Interviewer: The target is a histidine kinase from Actinomycetes, possibly a single domain of it. The site is a stretch of strands with neighbouring loops and helices.

The target sequence is: MPEAQDEAGLIARTAEVLASEVSVQPGEDDSLTVYFQGTVVSMRALSLAPGLDVLSLTQVLAWDLPVTDQLRADVEQASGSSNFGTVKLAVHEVTADVLLHYTFPAGTLSNEALRTMLMMVLGVGAEVGARIRG

The starting design, a 91-residue minibinder, is: GKYTLLILEEDIEGDSSVNVFVLDEDLNLLAQKHYNGDVDVDEDDDTGIVTITIYDKDGNVLIVFEVEIEDFVELEPHPELGIPKVVLFRV

How is each mutant judged?

Designer: Against the running best, on which it is built. Structures and outcomes alike come from computation, with nothing measured in an assay.

Interviewer: What do Ile12Tyr and Gln32Asn do to the binder?

Designer: The mutant scores below the start. In strand 1, Ile12 rests against the target's Thr86, Lys88 and His101; tyrosine keeps Lys88 but trades the others for Leu99. In strand 3, the shorter asparagine loses Gln32's hydrogen bonds to target Tyr102 and the Asn83 backbone. Either substitution could be responsible.

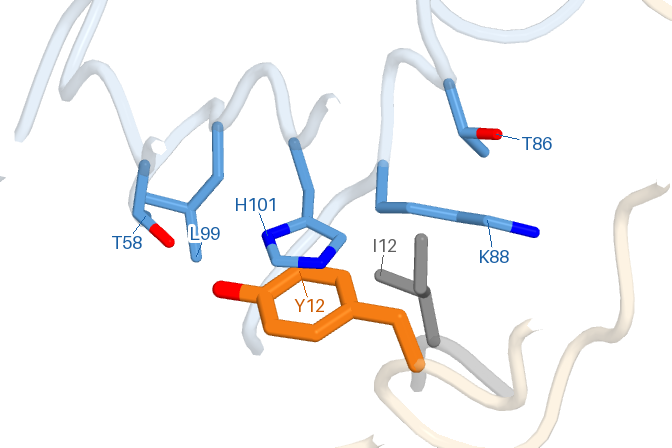
Ile12Tyr, with the old side chain gray, the new one orange, and target residues including Thr86, Lys88 and His101 blue. These views use one predicted model apiece and draw its polar contacts as dashes; only those that persist from model to model count as bonds in the text.

Interviewer: And Leu6Trp with Asn36Gln?

Designer: The predicted effect is strongly negative. Leu6 sits against target Leu52 and Pro105, while Asn36 hydrogen-bonds to the target's Ser79 backbone. Tryptophan may be too bulky, but the mutant cannot be placed reliably, so its contacts are unknown.

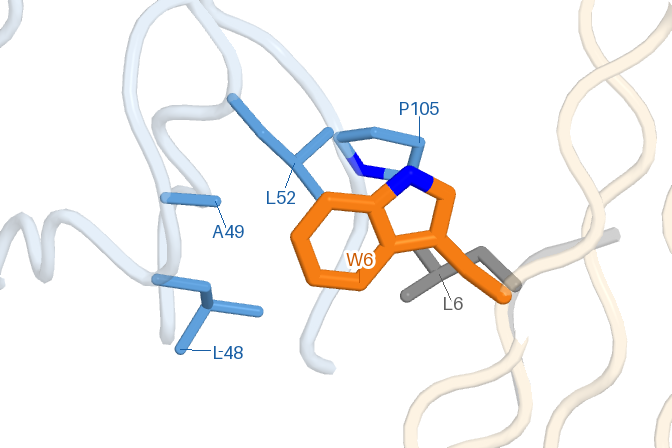
Leu6Trp laid onto the earlier pose, near target Leu52 and Pro105.

Interviewer: What about Glu10Lys and Glu13Ser?

Designer: That pair underperforms in silico. Glu10, in strand 1, hydrogen-bonds to target His101 and Thr103; lysine cannot accept such bonds and only grazes His101. Serine also gives up Glu13's contact with target Ala90.

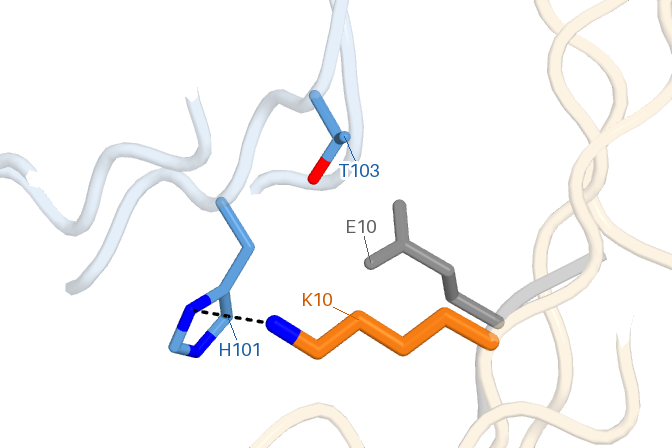
Glu10Lys beside target His101 and Thr103.

Interviewer: How do Leu8Tyr and Leu29Lys fare?

Designer: They score far below the start. Leu8 lies against target Thr103, and Leu29 brushes the target's Pro105, Leu109 and Met117. Added bulk, or charge beside that nonpolar patch, might be unwelcome, but there is no trustworthy pose to check.

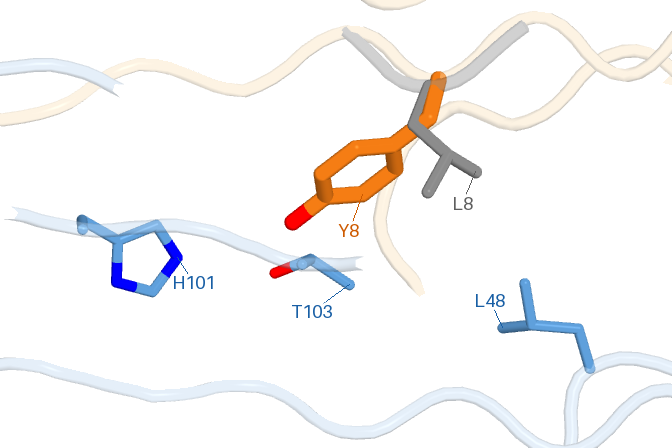
Leu8Tyr laid onto the earlier pose, near target Leu48, His101 and Thr103.

Interviewer: And the loop substitutions Glu13Leu and Asp26Thr?

Designer: This mutant is predicted to bind more tightly and becomes the running best. Leu13 keeps target Ala90 and adds Lys88, plausibly against the lysine's hydrocarbon stem. Thr26 loses a faint contact with target Thr108. Their contributions cannot be separated.

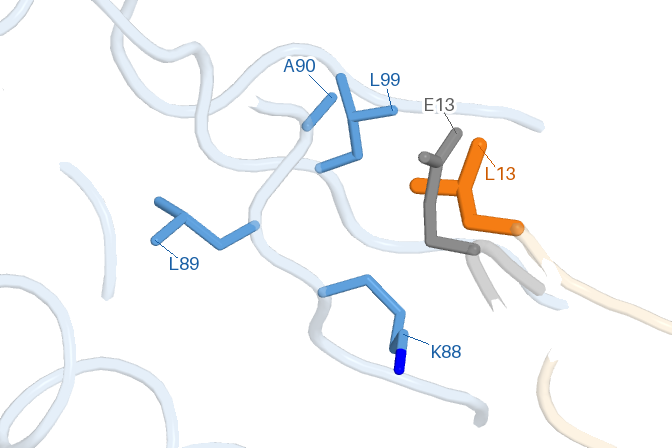
Glu13Leu beside target Lys88 and Ala90.

Interviewer: What happens with Glu10Phe and Asn36Lys?

Designer: They score far below the running best. Phe10 touches target His101 but cannot make glutamate's hydrogen bonds. Lys36 forms a salt bridge with target Glu76 and still bonds to Ser79. I suspect the loss at position 10, though lysine could contribute.

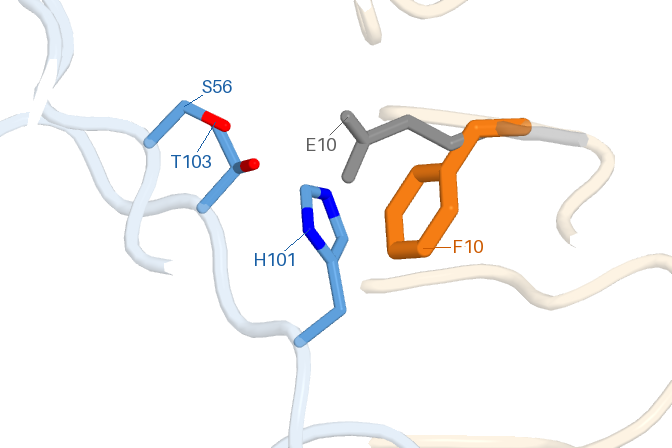
Glu10Phe with target Ser56, His101 and Thr103.

Interviewer: And Glu10Asp with Leu13Glu?

Designer: The predicted effect is negative. Aspartate keeps the charge but loses the bonds to target His101 and Thr103, suggesting that reach matters. Returning to Glu13 also removes leucine's packing against target Lys88.

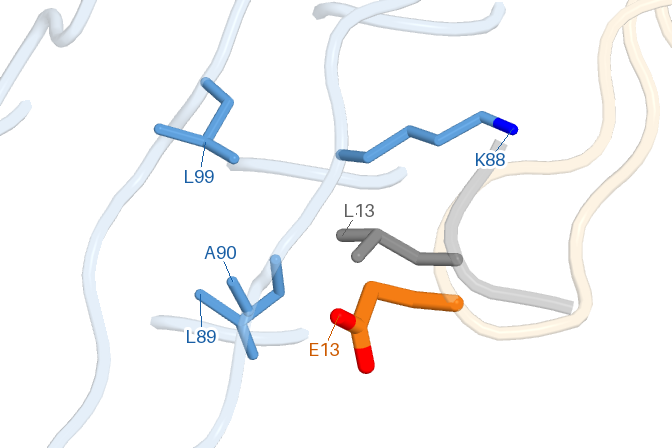
Leu13Glu near target Lys88 and Ala90.

Interviewer: What do Leu8Ala and His34Gln give?

Designer: Much weaker predicted binding. Ala8 scarcely reaches target Thr103. In strand 3, Gln34 keeps histidine's bond to the target's Gly85 backbone and adds others, but the binder shifts and Glu10 loses its hydrogen bonds. New bonds apparently cannot make up for that displacement.

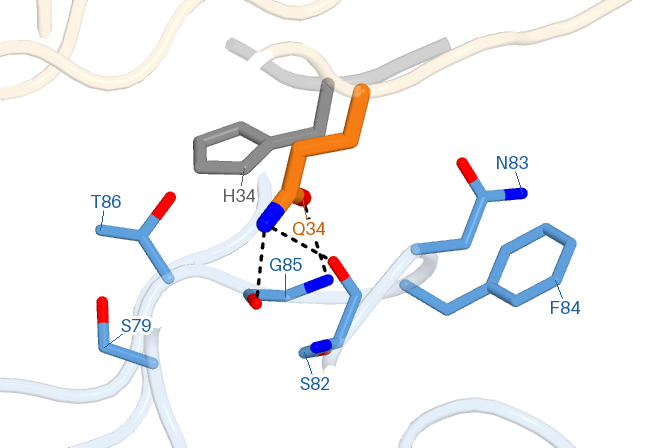
His34Gln beside target Ser82, Asn83, Gly85 and Thr86.

Interviewer: How about Ile12Val and Gly82Phe?

Designer: The mutant outperforms the running best in silico, and both substitutions carry forward. Ile12 was leaning on target His101; Val12 meets Lys88 instead. Gly82 only skimmed target Arg44, whereas Phe82 lies against His101, and the binder's His78 and Leu81 settle onto target Leu46. The gain may come from this loop covering more surface.

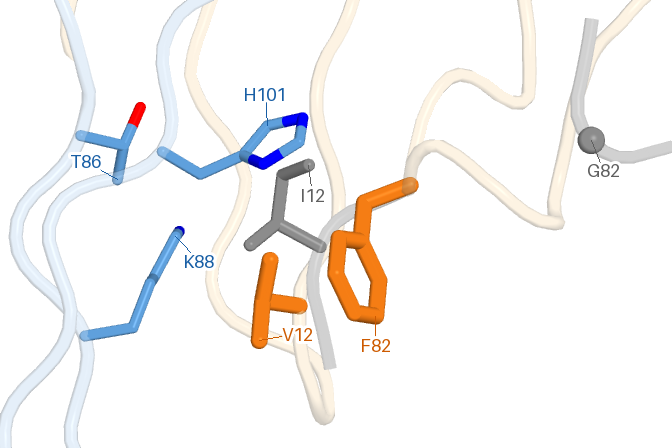
Ile12Val and Gly82Phe with target Thr86, Lys88 and His101.

Interviewer: And Thr26Tyr with Leu81Ser?

Designer: It scores below the running best. Position 26 stays marginal. Leu81 packs against target Leu46 and Ser56, its backbone bonding to His101, while serine retains only a slight touch on Leu46. Lost nonpolar contact is the likely cost.

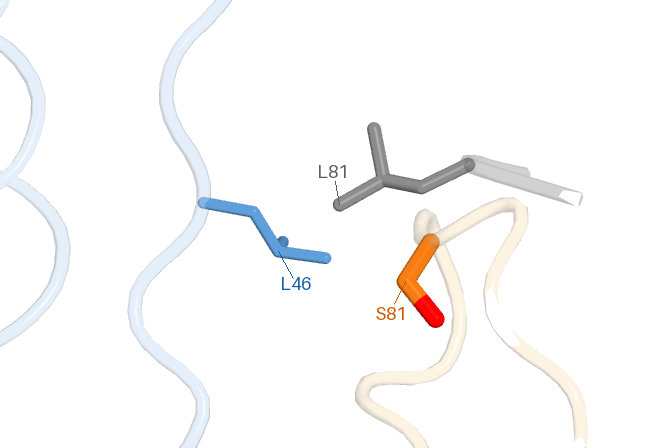
Leu81Ser near target Leu46, with the old binder laid onto the new pose.

Interviewer: What follows from His34Leu and Glu80Gln?

Designer: The mutant is predicted to bind more weakly. His34 lies against target Asn83 and Phe84; leucine exchanges Phe84 for Gly85 and gains a backbone bond to Asn83. Position 80 hardly reaches target Arg44 either way. These contacts don't clearly explain the drop.

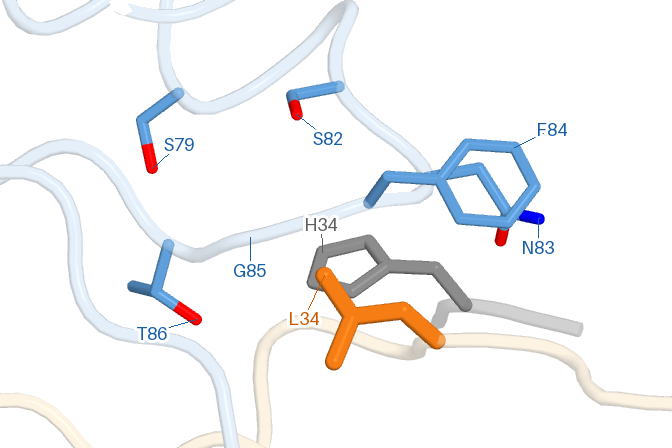
His34Leu beside target Asn83, Phe84 and Gly85.

Interviewer: And Asn28His with Asn36Gln?

Designer: It underperforms by a wide margin in silico. Position 28 remains peripheral. Gln36 hydrogen-bonds to target Ser79, which Asn36 only grazes in the running best, yet the binder's His78 and Leu81 come off target Leu46. Perhaps the longer side chain alters how the binder sits.

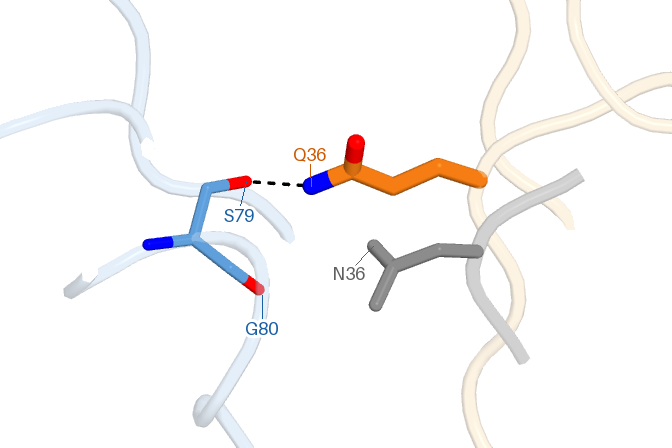
Asn36Gln with target Ser79 and Gly80.

Interviewer: What about Val64Thr and Pro84Ala?

Designer: The predicted effect is positive, making this the running best. Neither position, in strands 6 and 7, touches the target steadily before or after. Elsewhere, Leu13's backbone bonds to target Lys88 and Asn19 bonds to the target's Phe84 backbone, while Phe21 leaves target Tyr102. The benefit is presumably indirect.

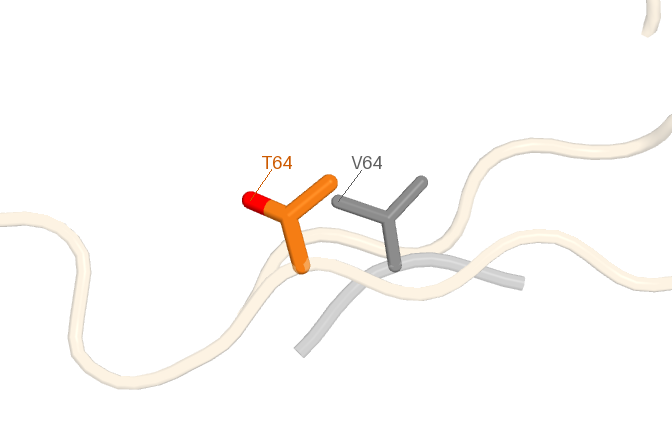
Val64Thr, with no target residue close enough to draw.

Interviewer: How do Glu10Ser and Ser17Leu compare?

Designer: They score far below the running best. Ser10 loses the bonds to target His101 and Thr103. In strand 2, Leu17 replaces a hydrogen bond to target Thr86 with packing, and the newly gained bonds at binder positions 13 and 19 disappear. This polar patch seems to favor polar partners that can reach it.

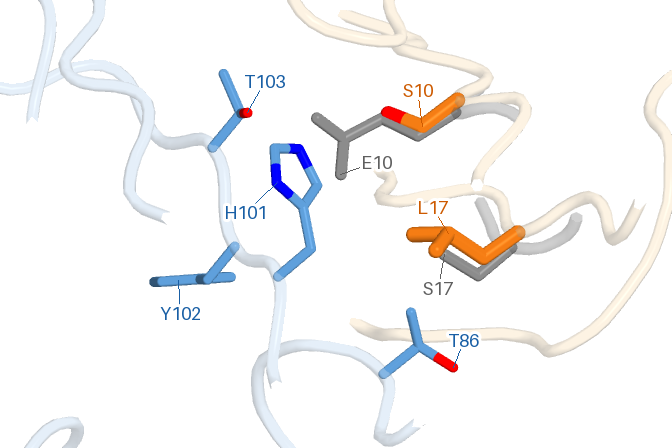
Glu10Ser and Ser17Leu with target Thr86, His101 and Thr103.

Interviewer: And Leu6Val with Asn19Tyr?

Designer: Predicted binding is much weaker. The shorter valine loses target Pro105 and scarcely reaches Leu52. Tyr19 bonds to target Thr86 and meets Tyr102, but gives up the Phe84 backbone. Either size change could spoil the fit.

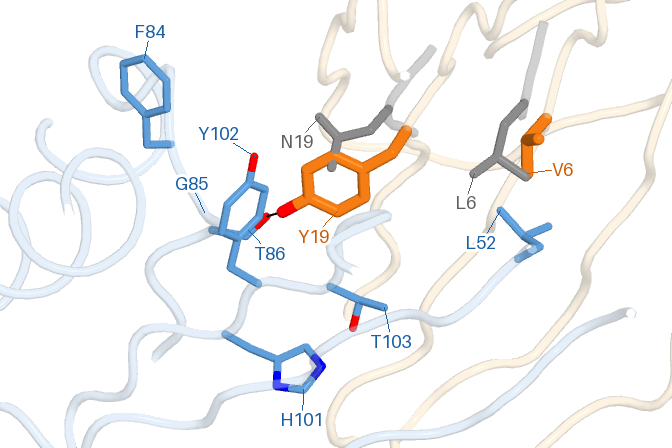
Asn19Tyr and Leu6Val with target Leu52, Phe84, Thr86 and Tyr102.

Interviewer: What do Leu13Glu and Leu81Phe do?

Designer: The mutant scores about level, so the running best stays. Glu13 keeps the bond to target Lys88, which uses the binder's backbone and needs no leucine. Phe81 covers target Arg44, Leu46 and Ser56 as leucine does, adding Ala45 but losing the bond to His101. Both may be tolerated, or their effects may cancel.

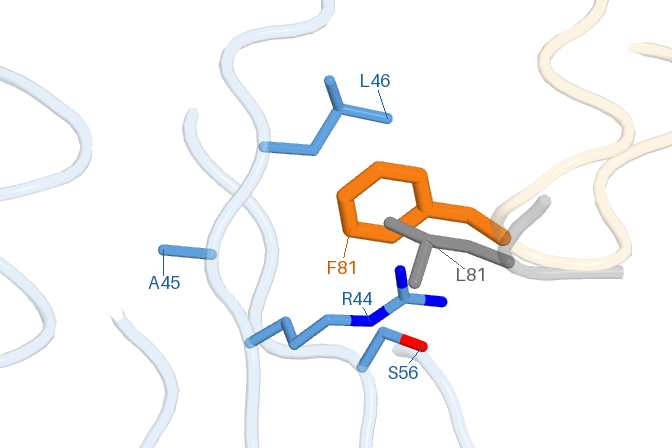
Leu81Phe with target Arg44, Ala45, Leu46 and Ser56.

Interviewer: And Leu23Met with Leu81Asp?

Designer: The pair underperforms in silico. Met23 keeps target Pro105 and adds Leu52. Asp81 gains a salt bridge with target Arg44 but loses Ser56 and puts charge against the nonpolar Leu46, which may outweigh it. The binder's Asn19 also loses its bond to target Phe84.

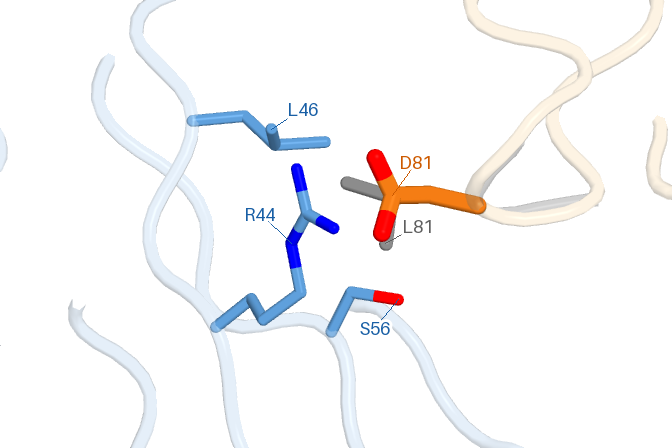
Leu81Asp with target Arg44, Leu46 and Ser56.

Interviewer: Which design is best overall?

Designer: The one carrying Ile12Val, Glu13Leu, Asp26Thr, Val64Thr, Gly82Phe and Pro84Ala. It scores far above the start, with a confidently predicted interface.

Its sequence is: GKYTLLILEEDVLGDSSVNVFVLDETLNLLAQKHYNGDVDVDEDDDTGIVTITIYDKDGNVLITFEVEIEDFVELEPHPELFIAKVVLFRV

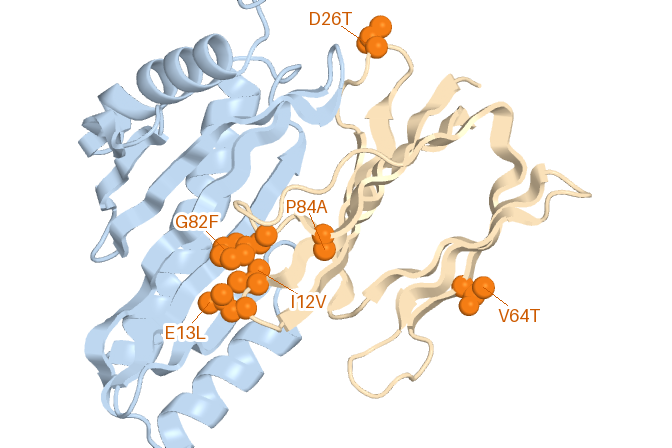
The final complex, target pale blue and binder pale orange, with side chains that differ from the start as orange spheres.

Interviewer: What does this target want from a binder?

Designer: The substitutions come in pairs, so preferences at single positions are inferences. The predictions favor glutamate at binder position 10, bridging target His101 and Thr103; every mutant replacing it scores lower. They also favor keeping the polar Ser17, Asn19, Gln32, His34 and Asn36, which bond along the target from Ser79 to Thr86, largely to its backbone.

Around these, they favor nonpolar packing: Leu6 against target Leu52 and Pro105, Leu8 against target Thr103, Val12 together with Phe82 around target His101, and leucine or perhaps phenylalanine at 81 over target Leu46. Position 13 looks more tolerant once its backbone holds target Lys88.

They disfavor resizing the binder's Leu6 or Leu8, lengthening Asn36, and putting serine or aspartate at 81. An added salt bridge or hydrogen bond is no assurance of tighter predicted binding when existing contacts are lost alongside it.